# Side-chain changes in a nanobody against a Porphyromonas DUF1858 protein

The target is a DUF1858 domain-containing protein from Porphyromonas.

Target sequence: MTDTTPLLITPETKVGTMLDRYPELIDTLVSLSDRYRNLTNPILRKSVAPRTPLKLAAQMGGVDLALLVNTLRQAVGQPLLDLPK

Starting nanobody, numbered sequentially along the chain: EVQLVESGGGVVQPGGSLRLSCAASGFTFSSFDMYWYRQAAGIERELIASISSEGETKYVDSVKGRFTISRDNSENTMYLQMNSLRAEDTGLYYCAKLPYEDLLYPLLFFEQSLVWGQGTLVTVSS

Predicted structure:
Amino acid sequence: MTDTTPLLITPETKVGTMLDRYPELIDTLVSLSDRYRNLTNPILRKSVAPRTPLKLAAQMGGVDLALLVNTLRQAVGQPLLDLPK
Amino acid sequence: EVQLVESGGGVVQPGGSLRLSCAASGFTFSSFDMYWYRQAAGIERELIASISSEGETKYVDSVKGRFTISRDNSENTMYLQMNSLRAEDTGLYYCAKLPYEDLLYPLLFFEQSLVWGQGTLVTVSS
């Protein structure tokens, strides 16, 4: 018996969906930018994160999109993506 | 034009209470979600409570059960009742709103995009 439904982390992945599946990634996000510490606020976590794709989160945190997505993918063991610069 | 003005701050002993007000003008207050932030010295502003245009409230864990956000749409005023105050509650308290009636919640991440009041100081000290 296995839970084999992986959530693929892409620029389109919503931050809230990702953190629901992989809650440990909050530490990874905060390591990339202090602005992501706001996601530990339950008001923002419940109102902002479900509506925020990673491509927008990169802008919000001031982090390069490819770096953001691939750091998160590496943290959960997903192959890196070849993303536009 | 659009203004948010906080009041009700002061010096209070631990365990005491204060009621903050946020007087709003220049927009249709009843259509907007409203927010309380606080800022302790040396750290960034923290969102601590929200109230929707329909009256739904949310709180961070550190204030839940002690603080109560409310609104009076007929007076264009939001309130924060703060009970059981602690030293760590010391700071500047700000009310804030999103710039547009569209609920563009991601803008809460870009604090520079919000509309802010000037703040009211709360000091909890014995």

All structures and binding outcomes here are computed rather than measured.

## Round 1: P106T/F110S

Q: In the binder's CDR3 loop, Pro106 rests against target Leu56, and Phe110 against target Met60. Is it true that P106T/F110S would leave binding unaffected?

A: No, predicted binding drops, and no reliable bound arrangement emerges. Small polar side chains probably suit these greasy partners poorly, though either change could be responsible. The starting design remains the current lead.

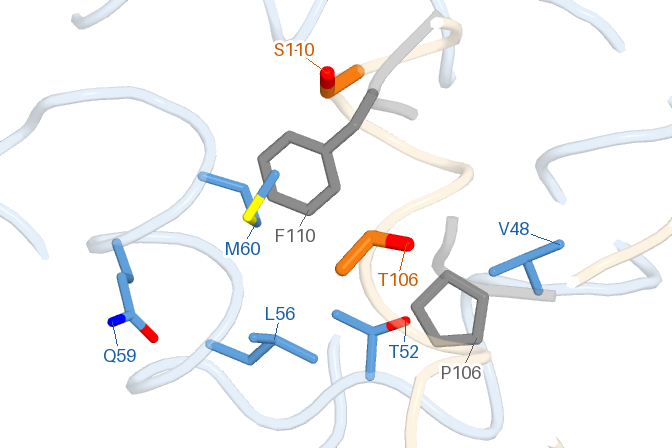
P106T/F110S near target Val48, Thr52, Leu56, Gln59 and Met60, with old side chains gray, new ones orange and target residues blue. These views use one predicted model apiece and draw its polar contacts as dashes; the text follows the consensus of the predictions, so the two can differ.

## Round 2: Y105L/L108D

Q: In CDR3, Tyr105 touches target Ser47, Val48 and Arg51, while Leu108 meets target Leu44 and Val48. Does Y105L/L108D strengthen or weaken the complex?

A: It weakens the modelled complex, leaving the new contacts uncertain. Burying a charged aspartate among hydrophobic residues is a plausible cost.

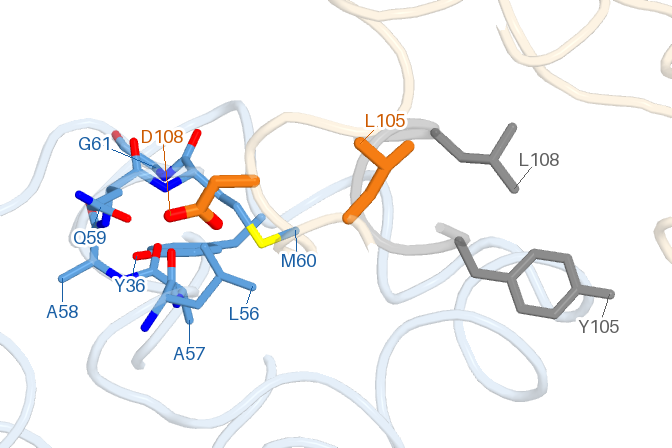
Y105L/L108D overlaid on the earlier pose, near target Tyr36, Leu56 and Met60.

## Round 3: L108V/F110T

Q: Binder Leu108 covers target Leu44 and Val48, and binder Phe110 covers target Met60. Quick check on L108V/F110T: gain, loss, or wash?

A: A predicted loss, with no dependable placement of the binder. Both side chains shrink, which may leave too little nonpolar surface against the target.

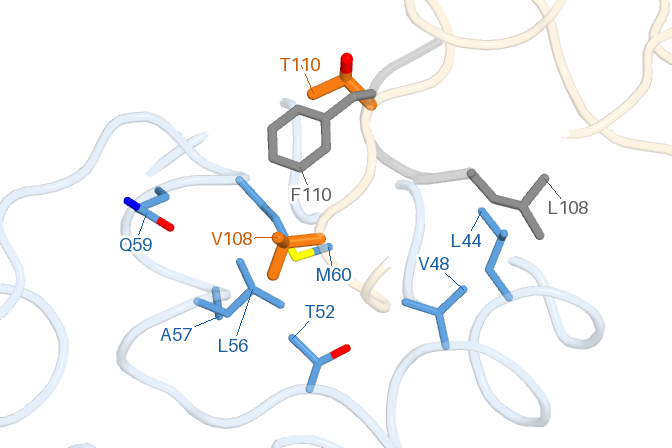
L108V/F110T overlaid on the earlier pose, near target Leu44, Val48 and Met60.

## Round 4: F109R/F110R

Q: CDR3's Phe109 sits among target Asn38, Leu39, Val48 and Met60, sharing the last with binder Phe110. Would F109R/F110R bind any differently from the current lead?

A: Yes, it is predicted to bind more weakly, and its position is unresolved. Two positive charges are probably poor substitutes for aromatic rings on this largely hydrophobic patch.

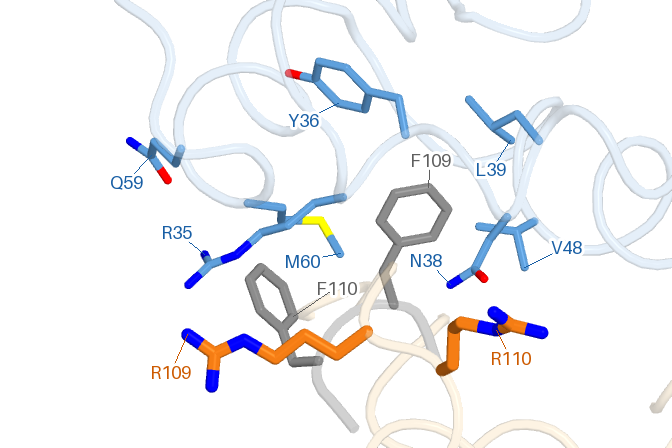
F109R/F110R near target Arg35, Asn38, Leu39, Val48 and Met60.

## Round 5: Y105L/L108R

Q: Binder Tyr105 lies along target Ser47, Val48 and Arg51, and binder Leu108 along target Leu44 and Val48. Does Y105L/L108R hold on as well as before?

A: No, it is expected to hold less well, and its contacts cannot be trusted. Position 108 may dislike either charge, but both charged variants also carry Y105L. The starting design still leads.

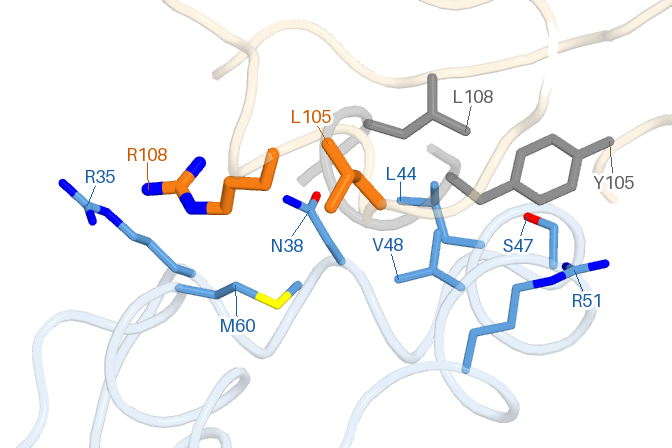
Y105L/L108R overlaid on the earlier pose, near target Leu44, Ser47, Val48 and Arg51.

## Round 6: K58I/F110L

Q: Lys58 in CDR2 leans on target Ile43, and binder Phe110 on target Met60. Does K58I/F110L bind less or more avidly than the current lead?

A: More avidly, by prediction, and both changes carry forward. Ile58 touches target Ile43 and Lys46, while Leu110 keeps target Met60. The binder shifts, bringing its Leu104 against target Val48 and Arg51. Isoleucine may help by offering a nonpolar surface and removing a positive charge near target Lys46.

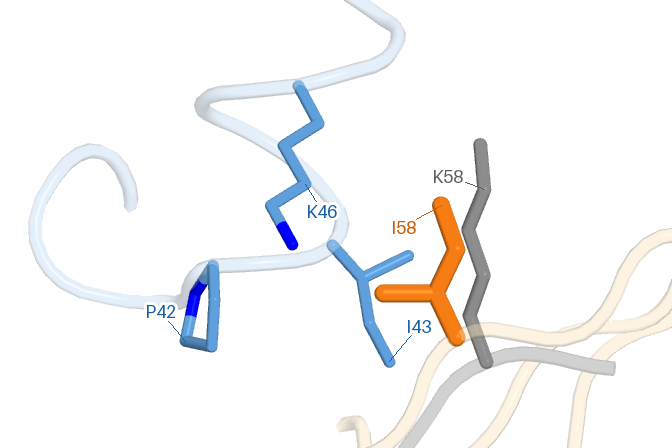
K58I near target Pro42, Ile43 and Lys46.

## Round 7: I58E/L108V

Q: Binder Ile58 meets target Ile43 and Lys46. Binder Leu108 now touches target Asn38, Leu39, Leu44 and Val48, with a backbone hydrogen bond to Asn38. Is it true that I58E/L108V would leave binding unaffected?

A: No, predicted binding falls sharply, and no credible pose is found. A charge beside target Ile43 and a shorter side chain at 108 may undermine two hydrophobic contacts at once.

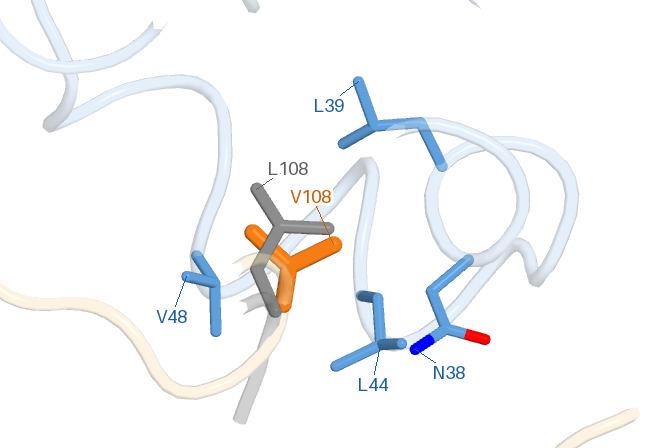
L108V near target Asn38, Leu39, Leu44 and Val48.

## Round 8: Y59V/E111T

Q: CDR2's Tyr59 only grazes target Pro42 and Ile43, and CDR3's Glu111 brushes target Asn38. Does Y59V/E111T strengthen or weaken the complex?

A: It weakens the predicted complex. Val59 skims target Ile43, Thr111 has no lasting partner, and the binder shifts so that its Leu104 leaves target Val48 and Arg51. These peripheral positions may influence how the binder sits.

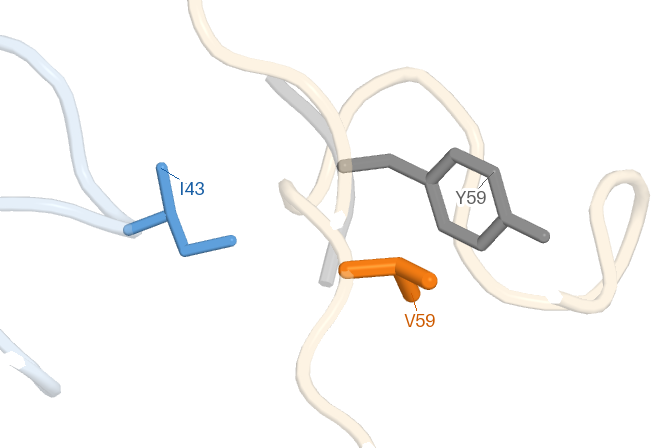
Y59V near target Ile43.

## Round 9: P106L

Q: In the current lead, CDR3's Pro106 has no consistent contact with the target. Is P106L a gain, a loss, or a wash?

A: A predicted gain, and it is kept. Leu106 has no consistent contact either, so the contacts do not explain the result.

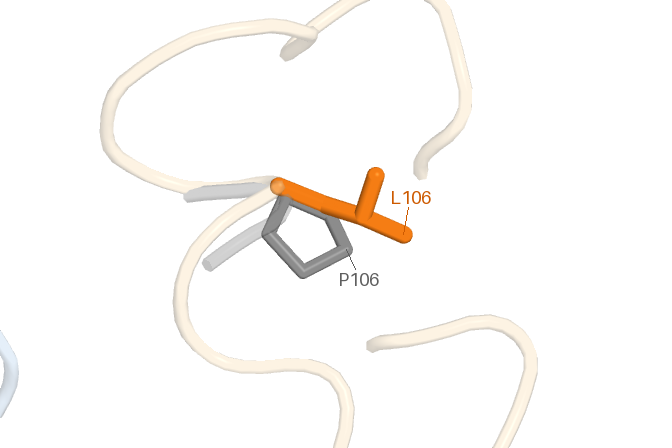
P106L, with no target residue near enough to draw.

## Round 10: L110F/Q112E

Q: Binder Leu110 touches target Met60, while Gln112, also in CDR3, has no regular target partner. Would L110F/Q112E bind any differently?

A: No, predicted binding is essentially the same, and the current lead stays. Phe110 keeps the methionine contact, and Glu112 finds nothing steady to pair with.

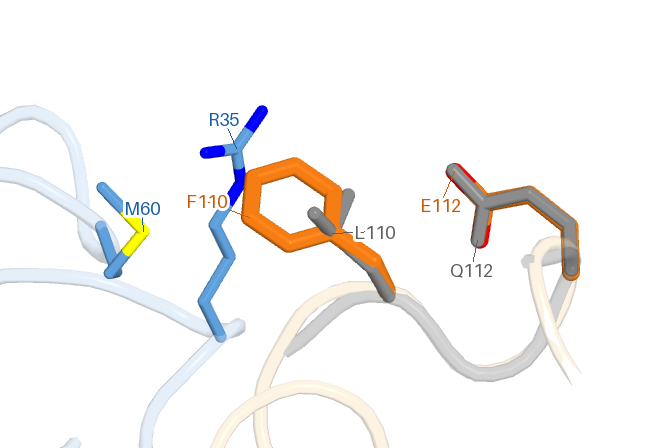
L110F/Q112E near target Arg35 and Met60.

## Round 11: L107P/L110F

Q: CDR3's Leu107 lies against target Leu44 and Val48, and its Leu110 against target Met60. Does L107P/L110F hold on as well as before?

A: No, it holds less well in the model. Phe110 retains target Met60, but Pro107 loses steady contact. Binder Val60, Leu104 and Tyr105 each lose a contact too, although Leu103 gains a backbone hydrogen bond to target Arg51. Proline may reshape this version of the loop unfavorably.

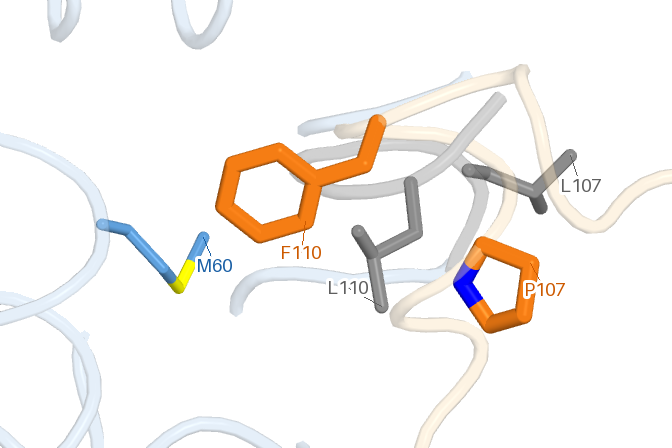
L107P/L110F near target Met60, with the old binder overlaid on the new pose.

## Round 12: L110F

Q: Binder Leu110 rests on target Met60. Does L110F alone bind less or more avidly than the current lead?

A: About equally avidly, as computed, so leucine stays. Phenylalanine touches the same methionine, and either hydrophobic side chain seems adequate. This points to L107P for the loss in round 11 and, less directly, K58I for the gain in round 6.

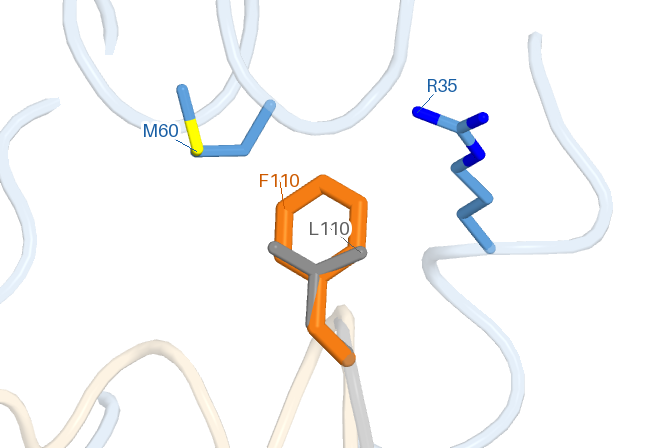
L110F near target Arg35 and Met60.

## Round 13: L110F/E111P

Q: Binder Leu110 contacts target Met60, and binder Glu111 just reaches target Asn38. Is it true that L110F/E111P would leave binding unaffected?

A: No, predicted binding rises, and both changes are kept. The new residues have the same partners as the old, while binder Tyr105 leaves target Leu56. Since L110F alone is neutral, Pro111 is the likely contributor, perhaps by stiffening the loop, as no added contact explains the gain.

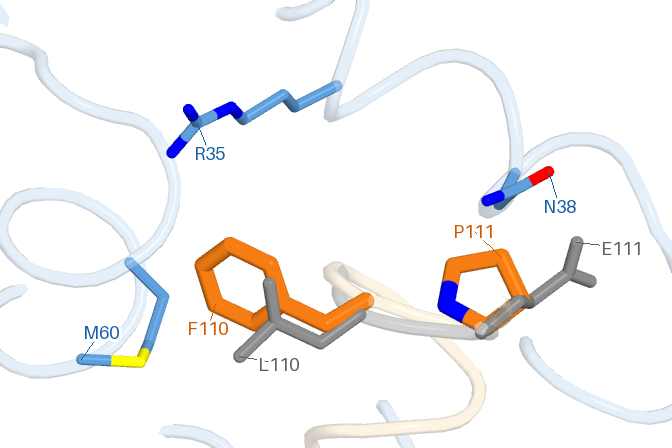
L110F/E111P near target Arg35, Asn38 and Met60.

## Round 14: I58M/L98V

Q: Binder Ile58 touches target Ile43 and Lys46, while CDR3's Leu98 makes no lasting target contact. Does I58M/L98V strengthen or weaken the complex?

A: It strengthens the modelled complex and becomes the current lead. Met58 spans target Ile43 and Ser47, Val98 stays off the interface, and binder Phe109 gains target Thr52. Flexible methionine may fit this surface better, though an indirect effect of Val98 is also possible.

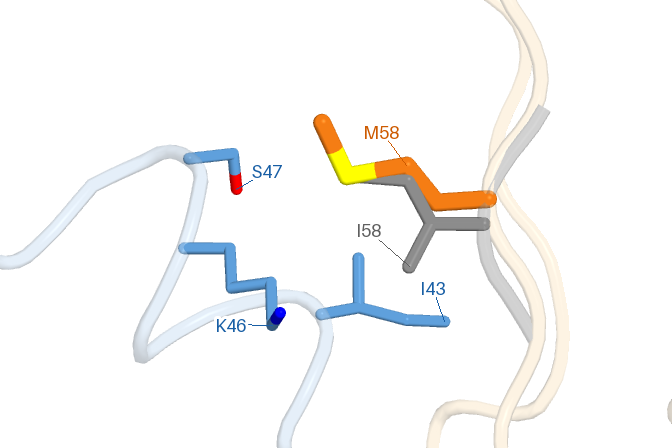
I58M near target Ile43, Lys46 and Ser47.

## Round 15: L107P/Q112E

Q: Binder Leu107 meets target Leu44 and Val48, and binder Gln112 lacks a steady target partner. Quick check on L107P/Q112E: gain, loss, or wash?

A: A predicted gain, and both changes carry forward. Glu112 forms a salt bridge with target Arg35, to which binder Phe109 adds a backbone hydrogen bond. Pro107 touches target Leu44, which binder Leu108 releases.

The charge pairing plausibly helps, but neither change is isolated. Both appear without benefit in rounds 10 and 11, so their value probably depends on intervening changes, such as Pro111.

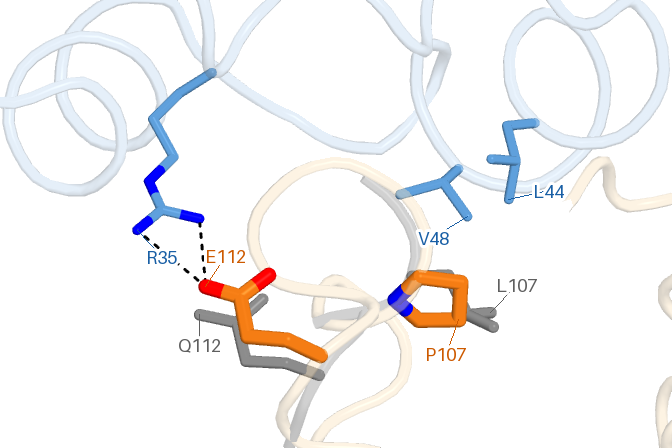
L107P/Q112E near target Arg35, Leu44 and Val48.

## Round 16: Y105R/L108F

Q: Binder Tyr105 now rests on target Met60, and binder Leu108 nestles among target Asn38, Leu39 and Val48. Would Y105R/L108F bind any differently from the current lead?

A: Yes, predicted binding is far weaker. Arg105 has no stable contact. Phe108 keeps the backbone hydrogen bond to target Asn38 but moves against target Tyr36, Thr52 and Ala57. Binder Phe109 loses its hydrogen bond to target Arg35, and framework Glu44 its salt bridge to target Arg37. The bulky ring may displace the loop, though arginine could share the blame.

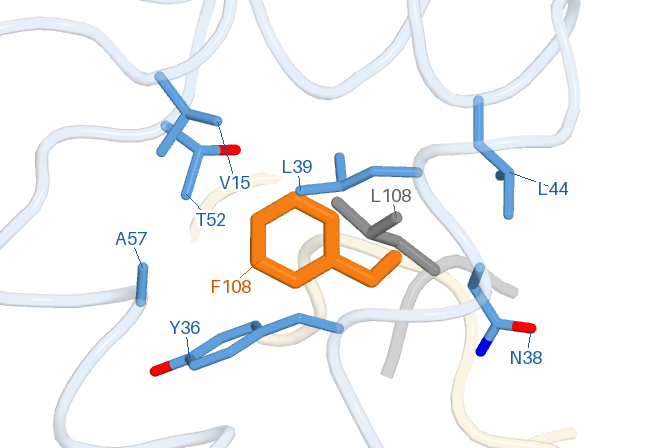
L108F near target Tyr36, Asn38, Thr52 and Ala57.

## Round 17: L108V

Q: Binder Leu108 touches target Asn38, Leu39 and Val48. Does L108V hold on as well as before?

A: No, it is predicted to hold less well. Val108 touches target Leu39, Leu44 and Val48 and keeps the backbone hydrogen bond to target Asn38, but no longer packs against that residue. Shorter and branched nearer the backbone, valine probably fills the site less well.

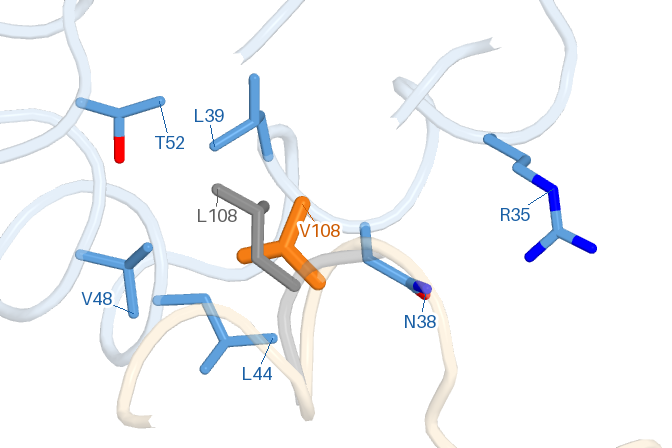
L108V near target Asn38, Leu39, Leu44 and Val48.

## The overall best: K58M/L98V/P106L/L107P/E111P/Q112E

The round 15 design ranks highest, with predicted binding far better than the start.

Final sequence: EVQLVESGGGVVQPGGSLRLSCAASGFTFSSFDMYWYRQAAGIERELIASISSEGETMYVDSVKGRFTISRDNSENTMYLQMNSLRAEDTGLYYCAKVPYEDLLYLPLFFPESLVWGQGTLVTVSS

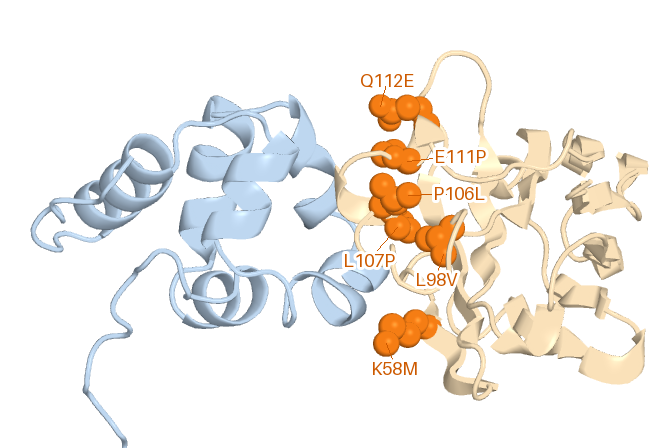
The final complex, with the target pale blue, the binder pale orange and side chains that differ from the start as orange spheres.

## What this target wants

The predictions favor a hydrophobic CDR3 against the target's helices. Leucine is preferred at binder position 108, beside target Asn38, Leu39 and Val48. Binder Phe109 sets an aromatic ring among target Tyr36, Thr52, Ala57 and Met60. That methionine also takes binder Tyr105 and a large nonpolar residue at 110, either leucine or phenylalanine.

A second patch, around target Ile43, favors methionine or isoleucine at binder position 58, supported by framework Leu47 and Val60. Acidic side chains complete the modelled interface, with binder Glu112 pairing with target Arg35 and binder Glu44 with target Arg37. Within the loop, Leu106 and probably Pro111 help without adding contacts, while Pro107 appears to depend on its surroundings.

The predictions disfavor valine at 108. On the weaker evidence of paired changes, they also argue against charge or aromatic bulk at 108, charge at 58 or 109, small polar or charged residues at 110, and replacing Tyr105.